Biochemist: The target is an NTR domain-containing protein from Tylenchoidea, possibly just one domain of it: MSTTANKSFLIFSILILNLINHTEACTCRIAPPGINYCLADWVARVLVLKRQEGVKMPGSIDQQTKENVRYKVKYEQMFKISSEMTVTEQSLVVLPVNIYTSLHDSACGIQLELGHDYLLSGKYVNGTMQTSLCGQILLEDLKESRKHDILEWTEVPDKLRQQLNKQEFDSTCEKELN

The starting minibinder is: NPEILRRIEDLEIAIGRIRRLIVRAIRHHRERRARGPDDYDEEDEAQYRRRIARNRRRLAVLIVNLQIAQEQA

In silico complex, binder last:
Amino acid sequence: MSTTANKSFLIFSILILNLINHTEACTCRIAPPGINYCLADWVARVLVLKRQEGVKMPGSIDQQTKENVRYKVKYEQMFKISSEMTVTEQSLVVLPVNIYTSLHDSACGIQLELGHDYLLSGKYVNGTMQTSLCGQILLEDLKESRKHDILEWTEVPDKLRQQLNKQEFDSTCEKELN
Amino acid sequence: NPEILRRIEDLEIAIGRIRRLIVRAIRHHRERRARGPDDYDEEDEAQYRRRIARNRRRLAVLIVNLQIAQEQA
């Protein structure tokens, strides 16, 4: 039996589903490394240790949805952290060992190889490290950038390594996003 | 691992340098602000705040990297 509210919800849901069905693959705009650095909550060199599919996002109200992948990682170096990741009163920063992404390519889930070492960036949401195909720090040359979804650490040019190590993009954030 | 120990030393040196930079910036700002509004305006204050925030973010990254390196030692 349908009420008026149920018909409106179904029509709205059908419209939402049609929008999703028109998205056959994840497409990310390529932006300069500095812009993506500035938009990220964290940027790190990570070693991928373990992969687990079919997990829930921590703290999700929708606890029945197992639409995610969890990567256990070892952080080798941080290049950016957000203020929400730091603890006041001189407590040490505790980096969560798990990084979450969508299971689905259409939701821009990222595939990482075990034992590989990546330049990875993402968001920090409610104490959870999240990542996706979009917003990754890639190469400045657009042709070379299009060849990569993510850079393995060996693929990161020395110039980009130096820019990250010296935190040179921080001043860019003040100019480009302010 | 001697490479990790070298990295720890380098991070400690960098942390010390940026802490001293922050202290000097705070002192210099205090001295300039004390000269009065003819010599120190709102734009100077905003620029100071941005520089301090940037240096504190850089310090936080160095401290986290020191923690990572110490765990590897």

Structural biologist: Every structure and outcome here reflects a computed prediction of the interface rather than a laboratory measurement.

Biochemist: What does R54M/I68V do?

Structural biologist: Binder Arg54 touches target Asp170 and forms a salt bridge with Glu174, while binder Ile68 rests against target Tyr75, Glu76 and Leu95. The mutant is predicted to impair binding, so the parent sequence stays. Met54 keeps only Asp170, Val68 keeps only Glu76, and binder Arg57 also loses its bridge to Glu174. Lost charge pairing or thinner packing could be responsible.

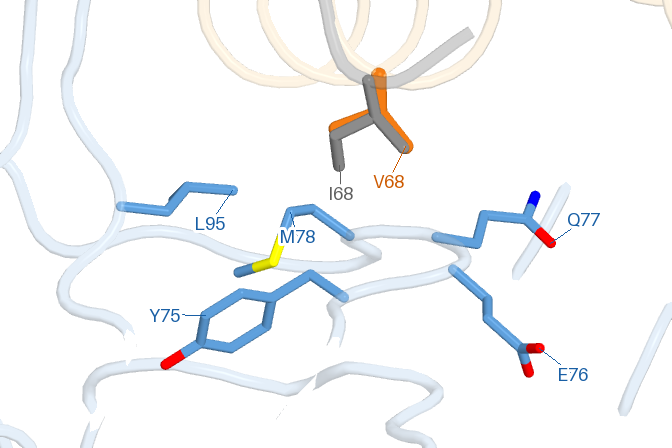
I68V beside target Tyr75, Glu76 and Leu95, with the old side chain gray, the new one orange and target residues blue. Throughout, dashed lines are the polar contacts of just the one model drawn; the text goes by what most predictions agree on, which may be fewer bonds.

Biochemist: And R50N/R57Q/I68F?

Structural biologist: Both binder arginines contact target Glu174, and Ile68 lies farther along the same helix, the second, by target Tyr75, Glu76 and Leu95. Predicted affinity decreases sharply. Asn50 has no lasting partner, Gln57 only grazes the target, and Phe68 trades Glu76 and Leu95 for target Met78. Any of these losses might matter.

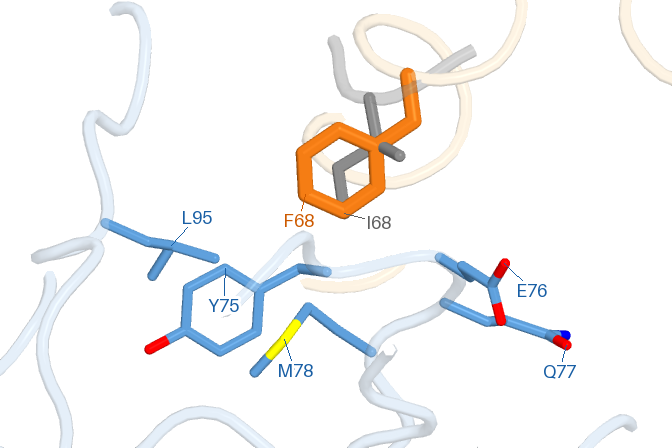
I68F near target Tyr75, Glu76, Met78 and Leu95.

Biochemist: How about R54A/V61L?

Structural biologist: Binder Arg54 pairs with target Glu174, and binder Val61 sits against target Phe79, Lys80 and Gln167. The pair is predicted to be harmless, but isn't kept. Ala54 loses contact, while Leu61 adds target Met78. Either the salt bridge is dispensable or the extra packing compensates.

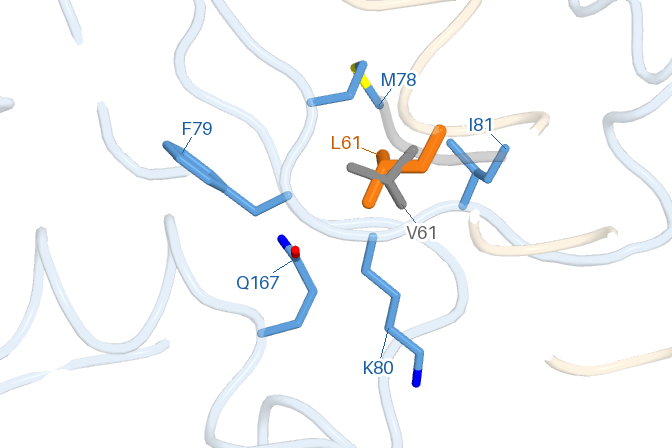
V61L among target Met78, Phe79, Lys80 and Gln167.

Biochemist: What happens with R54W/N65D/Q72L?

Structural biologist: Besides Arg54 and its bridge, this replaces binder Asn65, which hydrogen-bonds to the target's Met78 backbone, and binder Gln72, which brushes target Lys74 and Tyr75. It is predicted to be very harmful. No reliable bound arrangement emerges. Aspartate lacks asparagine's hydrogen-bond donor, a plausible cause, though the mutations aren't separated.

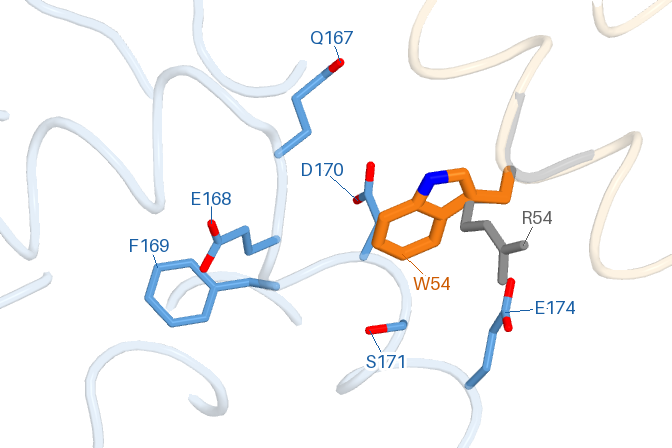
R54W overlaid on the parent pose, near target Asp170 and Glu174.

Biochemist: What about V61F/Q67Y?

Structural biologist: Binder Val61 meets target Phe79, Lys80 and Gln167, and binder Gln67 leans on target Leu92. These mutations are predicted to impair binding severely. Phe61 gains target Met78 and Ile81 but loses Lys80, Tyr67 finds no stable partner, and binder Arg54, Arg57 and Arg58 each lose a contact. The bulky rings may disturb how the helix sits.

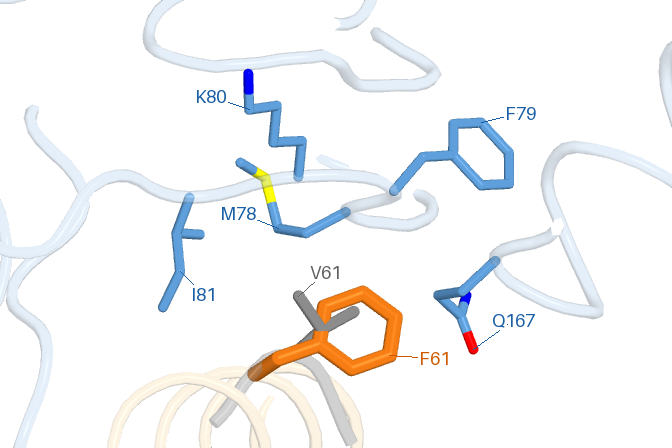
V61F beside target Met78, Phe79, Ile81 and Gln167.

Biochemist: And H28E?

Structural biologist: His28, on the binder's first helix, has no persistent contact with the target. Predicted affinity increases, and this mutant becomes the parent sequence. Glu28 has no such contact either, so the interface doesn't explain the gain.

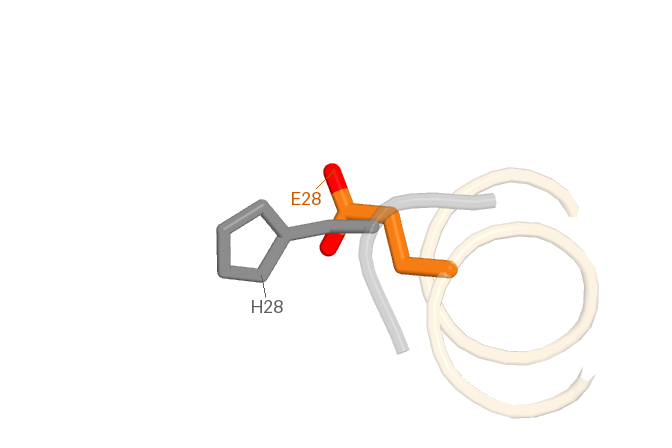
H28E, with no target residue close enough to draw.

Biochemist: How does R54D/N65M/I68M fare?

Structural biologist: The old residues contact target Asp170 and Glu174, Met78, and Tyr75 and Glu76, respectively. Predicted affinity decreases steeply, and the binder can't be placed with confidence. Asp54 would face two acidic residues, and methionine can't reproduce Asn65's hydrogen bond; both could contribute.

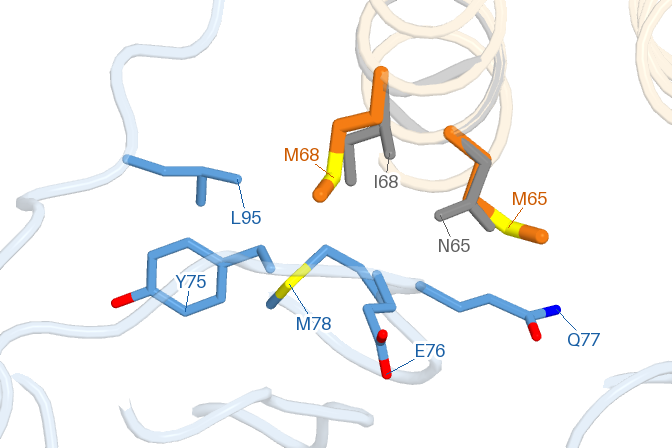
N65M/I68M overlaid on the parent pose, near target Tyr75, Glu76 and Met78.

Biochemist: What does R49Q change?

Structural biologist: Binder Arg49 is on the second helix, without a regular target partner. Predicted affinity holds about level, and the parent sequence stays. Gln49 doesn't engage the target either, which probably explains the tolerance.

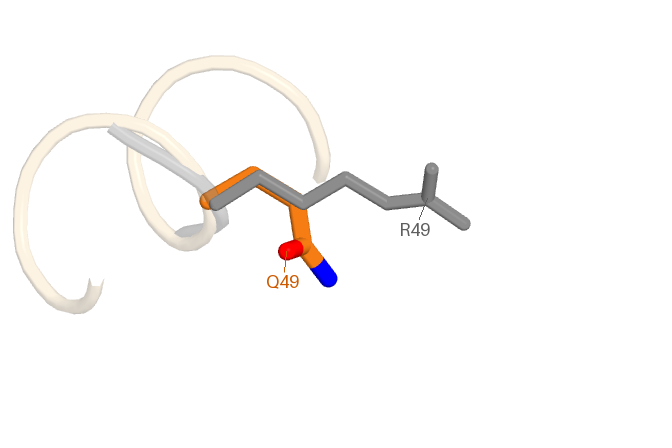
R49Q, with no target residue within drawing range.

Biochemist: And R50S/N65F/I68V?

Structural biologist: Binder Arg50 now only skims target Glu174; Asn65 bonds to the target's Met78 backbone, and Ile68 covers target Tyr75 and Glu76. The combination is predicted to be strongly harmful, leaving no dependable pose. Each mutant replacing Asn65 has behaved this way, suggesting its hydrogen bond matters, although other mutations always accompany it.

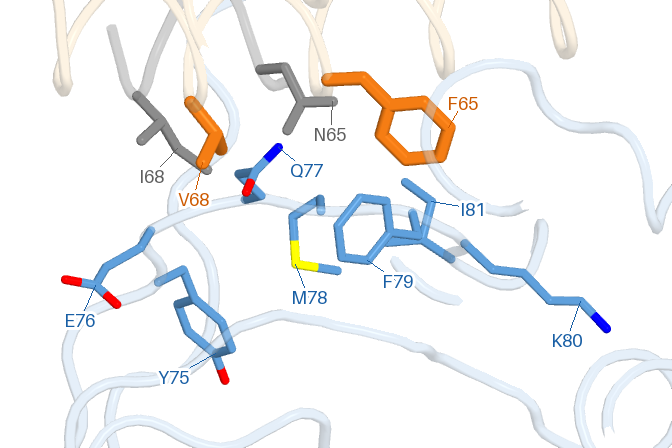
N65F/I68V with target residues Tyr75 through Ile81.

Biochemist: What about R7S/R54E?

Structural biologist: Arg7, on the binder's first helix, grazes target Glu76 and Gln77, while Arg54 contacts target Asp170 and Glu174. This is predicted to impair binding greatly. The model settles on no convincing complex. Both mutations remove positive charge near target acids, and Glu54 adds a negative one, so unfavorable electrostatics is a reasonable inference.

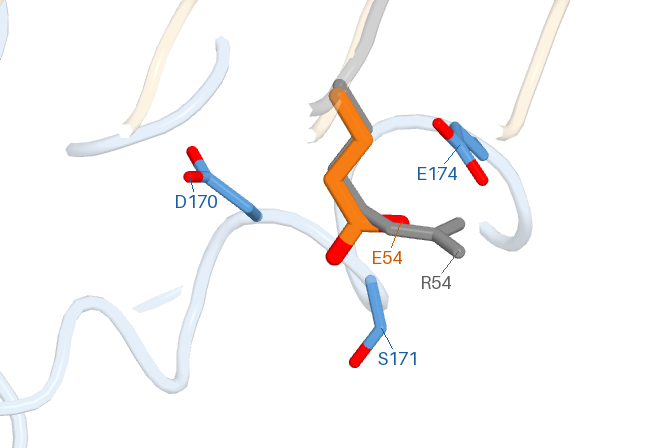
R54E overlaid on the parent pose, near target Asp170, Ser171 and Glu174.

Biochemist: What comes of A25L/R57L/Q67R?

Structural biologist: Binder Ala25 has no consistent target contact. In this parent, Arg57 just brushes target Gln167 and Glu174, and Gln67 skims the target's Ser91 to Val93 loop. The mutant is predicted to improve binding and becomes the parent sequence. Leu57 lies against target Ile81 and Ser83, Arg67 hydrogen-bonds to the Val93 backbone, and Leu25 remains unengaged. Firmer contacts with two loops probably help, though no single mutation can take the credit.

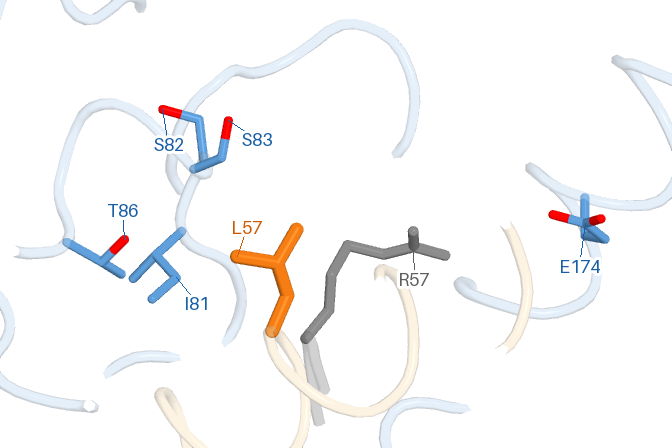
R57L with target Ile81, Ser82, Ser83 and Glu174.

Biochemist: And R50N/R58Y/A60F?

Structural biologist: Binder Arg58 hydrogen-bonds to target Gln167 and forms a salt bridge with Asp170. Binder Arg50 and Ala60 make glancing contacts, including target Glu174 and Ile81, respectively. A large decrease in affinity is predicted. Tyr58 retains only packing against Gln167, and Asn50 is unpartnered. Phe60 reaches target Ile81, Thr86 and Val93, but binder Leu57 loses Ile81. Lost polar bonds or crowding may outweigh the new packing.

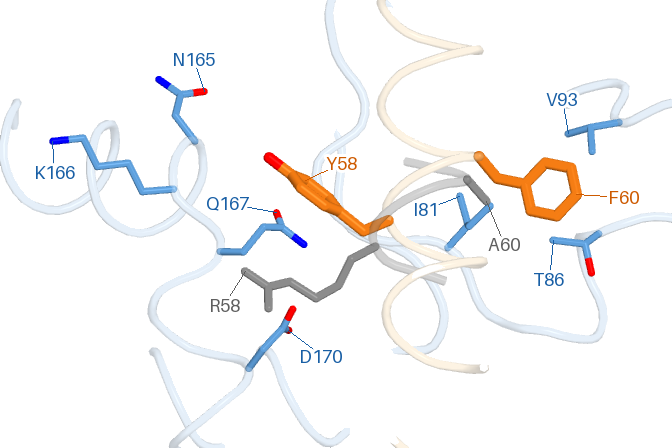
R58Y/A60F near target Ile81, Thr86, Val93, Gln167 and Asp170.

Biochemist: How about R7W/Q72K?

Structural biologist: Binder Arg7 currently lacks a lasting contact, and Gln72 scarcely reaches target Glu76. Together the mutations are predicted to be helpful, and both join the parent sequence. Trp7 rests on target Gln77, and Lys72 forms a salt bridge with Glu76. A broad ring and a complementary charge seem to suit this target strand.

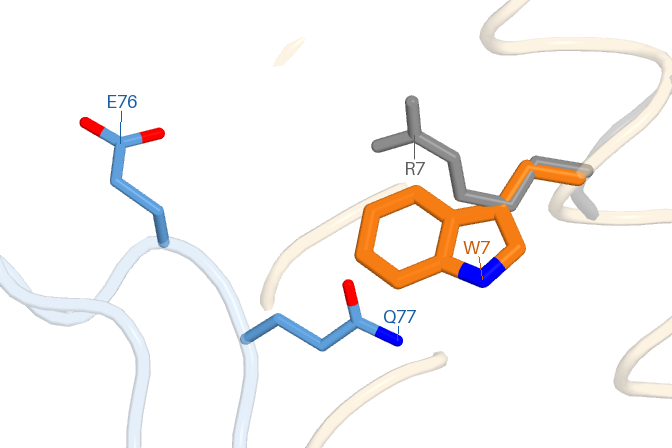
R7W beside target Glu76 and Gln77.

Biochemist: What does V64I do?

Structural biologist: Binder Val64 nestles against target Met78 and Val93. The mutation is predicted to be harmless, with no clear gain, so it isn't kept. Ile64 holds both contacts and adds target Ile81. This hydrophobic patch apparently has room for another methyl group without much rewarding it.

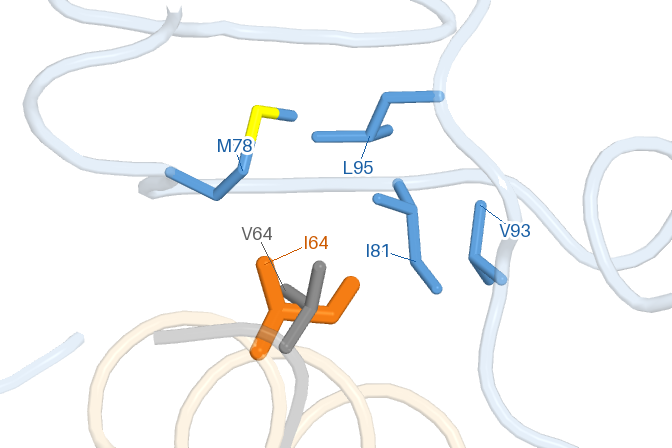
V64I among target Met78, Ile81, Val93 and Leu95.

Biochemist: And R54L/L62H/V64I?

Structural biologist: Binder Arg54 bridges to target Glu174, binder Leu62 has no regular partner, and Val64 touches target Met78 and Val93. Predicted affinity increases, making this the parent sequence. Leu54 lies against target Asp170, His62 hydrogen-bonds to target Gln167, and Ile64 again adds Ile81. Since V64I alone is neutral, the gain probably involves the other mutations, perhaps through histidine's new hydrogen bond.

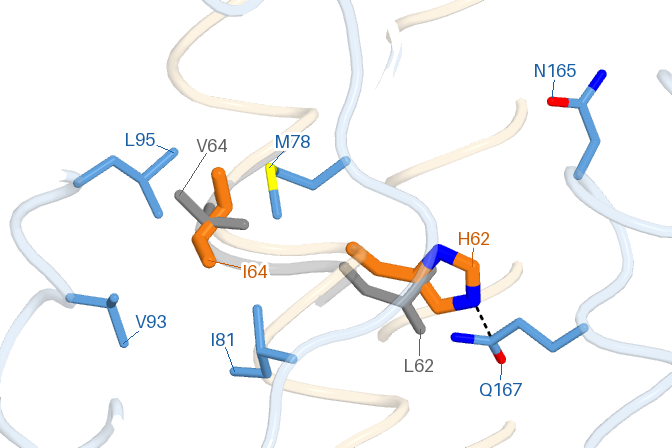
L62H/V64I near target Met78, Ile81, Val93 and Gln167.

Biochemist: What happens with L54V/L57R?

Structural biologist: Binder Leu54 touches target Asp170, and Leu57 spans target Ile81, Ser82 and Ser83. The mutant is predicted to be harmful. The shorter Val54 hardly reaches Asp170, Arg57 loses Ile81, and binder Ile64 loses target Val93. Leucine's reach and nonpolar surface may fit these sites better.

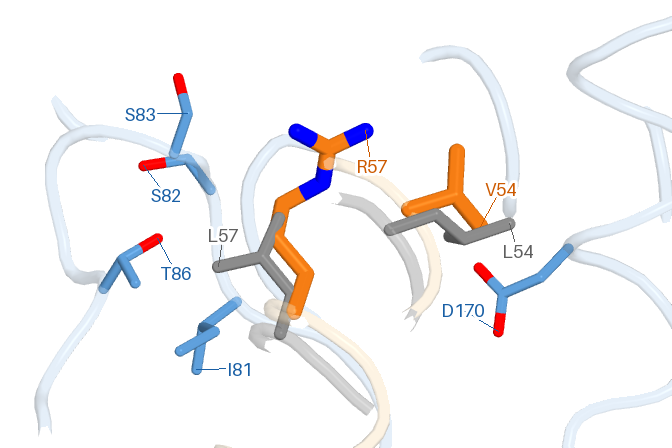
L54V/L57R beside target Ile81, Ser82, Ser83 and Asp170.

Biochemist: What about V61D?

Structural biologist: Binder Val61 sits over target Met78, Phe79, Lys80 and Ile81. Predicted affinity decreases drastically, and no trustworthy bound position remains. The likely cause is the cost of burying a charge against a largely hydrophobic surface.

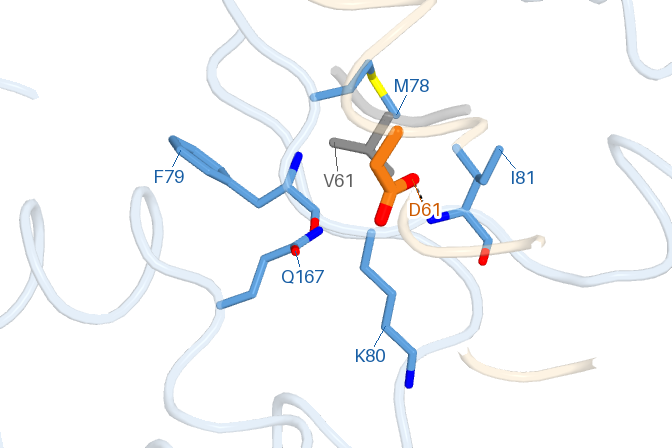
V61D with target Met78, Phe79, Lys80 and Ile81.

Biochemist: And R50E?

Structural biologist: Binder Arg50 makes only marginal contact with target Glu174. Predicted binding is essentially unchanged, and the parent sequence stays. Glu50 puts a like charge near Glu174, but at the edge of the interface, water may screen the repulsion.

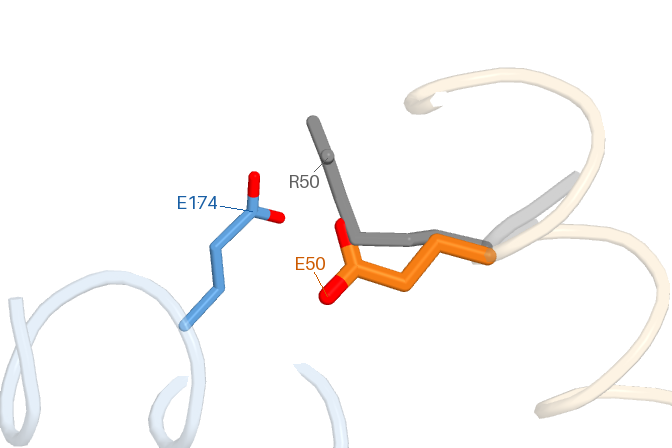
R50E near target Glu174.

Biochemist: Which design comes out best overall?

Structural biologist: The one carrying R7W/A25L/H28E/R54L/R57L/L62H/V64I/Q67R/Q72K. It is predicted to bind far better than the starting design, with a confidently modelled interface. Its sequence is: NPEILRWIEDLEIAIGRIRRLIVRLIREHRERRARGPDDYDEEDEAQYRRRIALNRLRLAVHIINLRIAQEKA

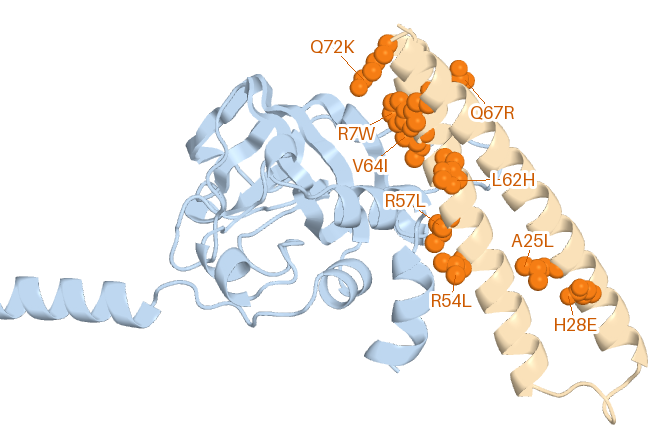
The final complex, with the target pale blue, the binder pale orange and side chains that differ from the start as orange spheres.

Biochemist: So what does this target want from a binder?

Structural biologist: The predictions favor a helix laying aliphatic side chains across the target's Met78 to Ser83 stretch and Val93: leucine at binder position 57, valine or perhaps leucine at 61, and valine or isoleucine at 64. Binder Ile68 extends that surface to target Tyr75 and Glu76.

Around this core, they favor matched polar partners: binder Asn65 for the target's Met78 backbone, Arg58 for target Gln167 and Asp170, His62 for target Gln167, and Lys72 for target Glu76. Binder Trp7 and Leu54 add packing against target Gln77 and Asp170, respectively, and a salt bridge to Glu174 appears optional.

The clearest thing to avoid is aspartate at binder position 61. The predictions also disfavor replacing Asn65, putting an acid at 54, and crowding aromatic rings into 58, 60 or 61. Those warnings, like most of the preferences, come from combined mutations, so each position's share remains uncertain.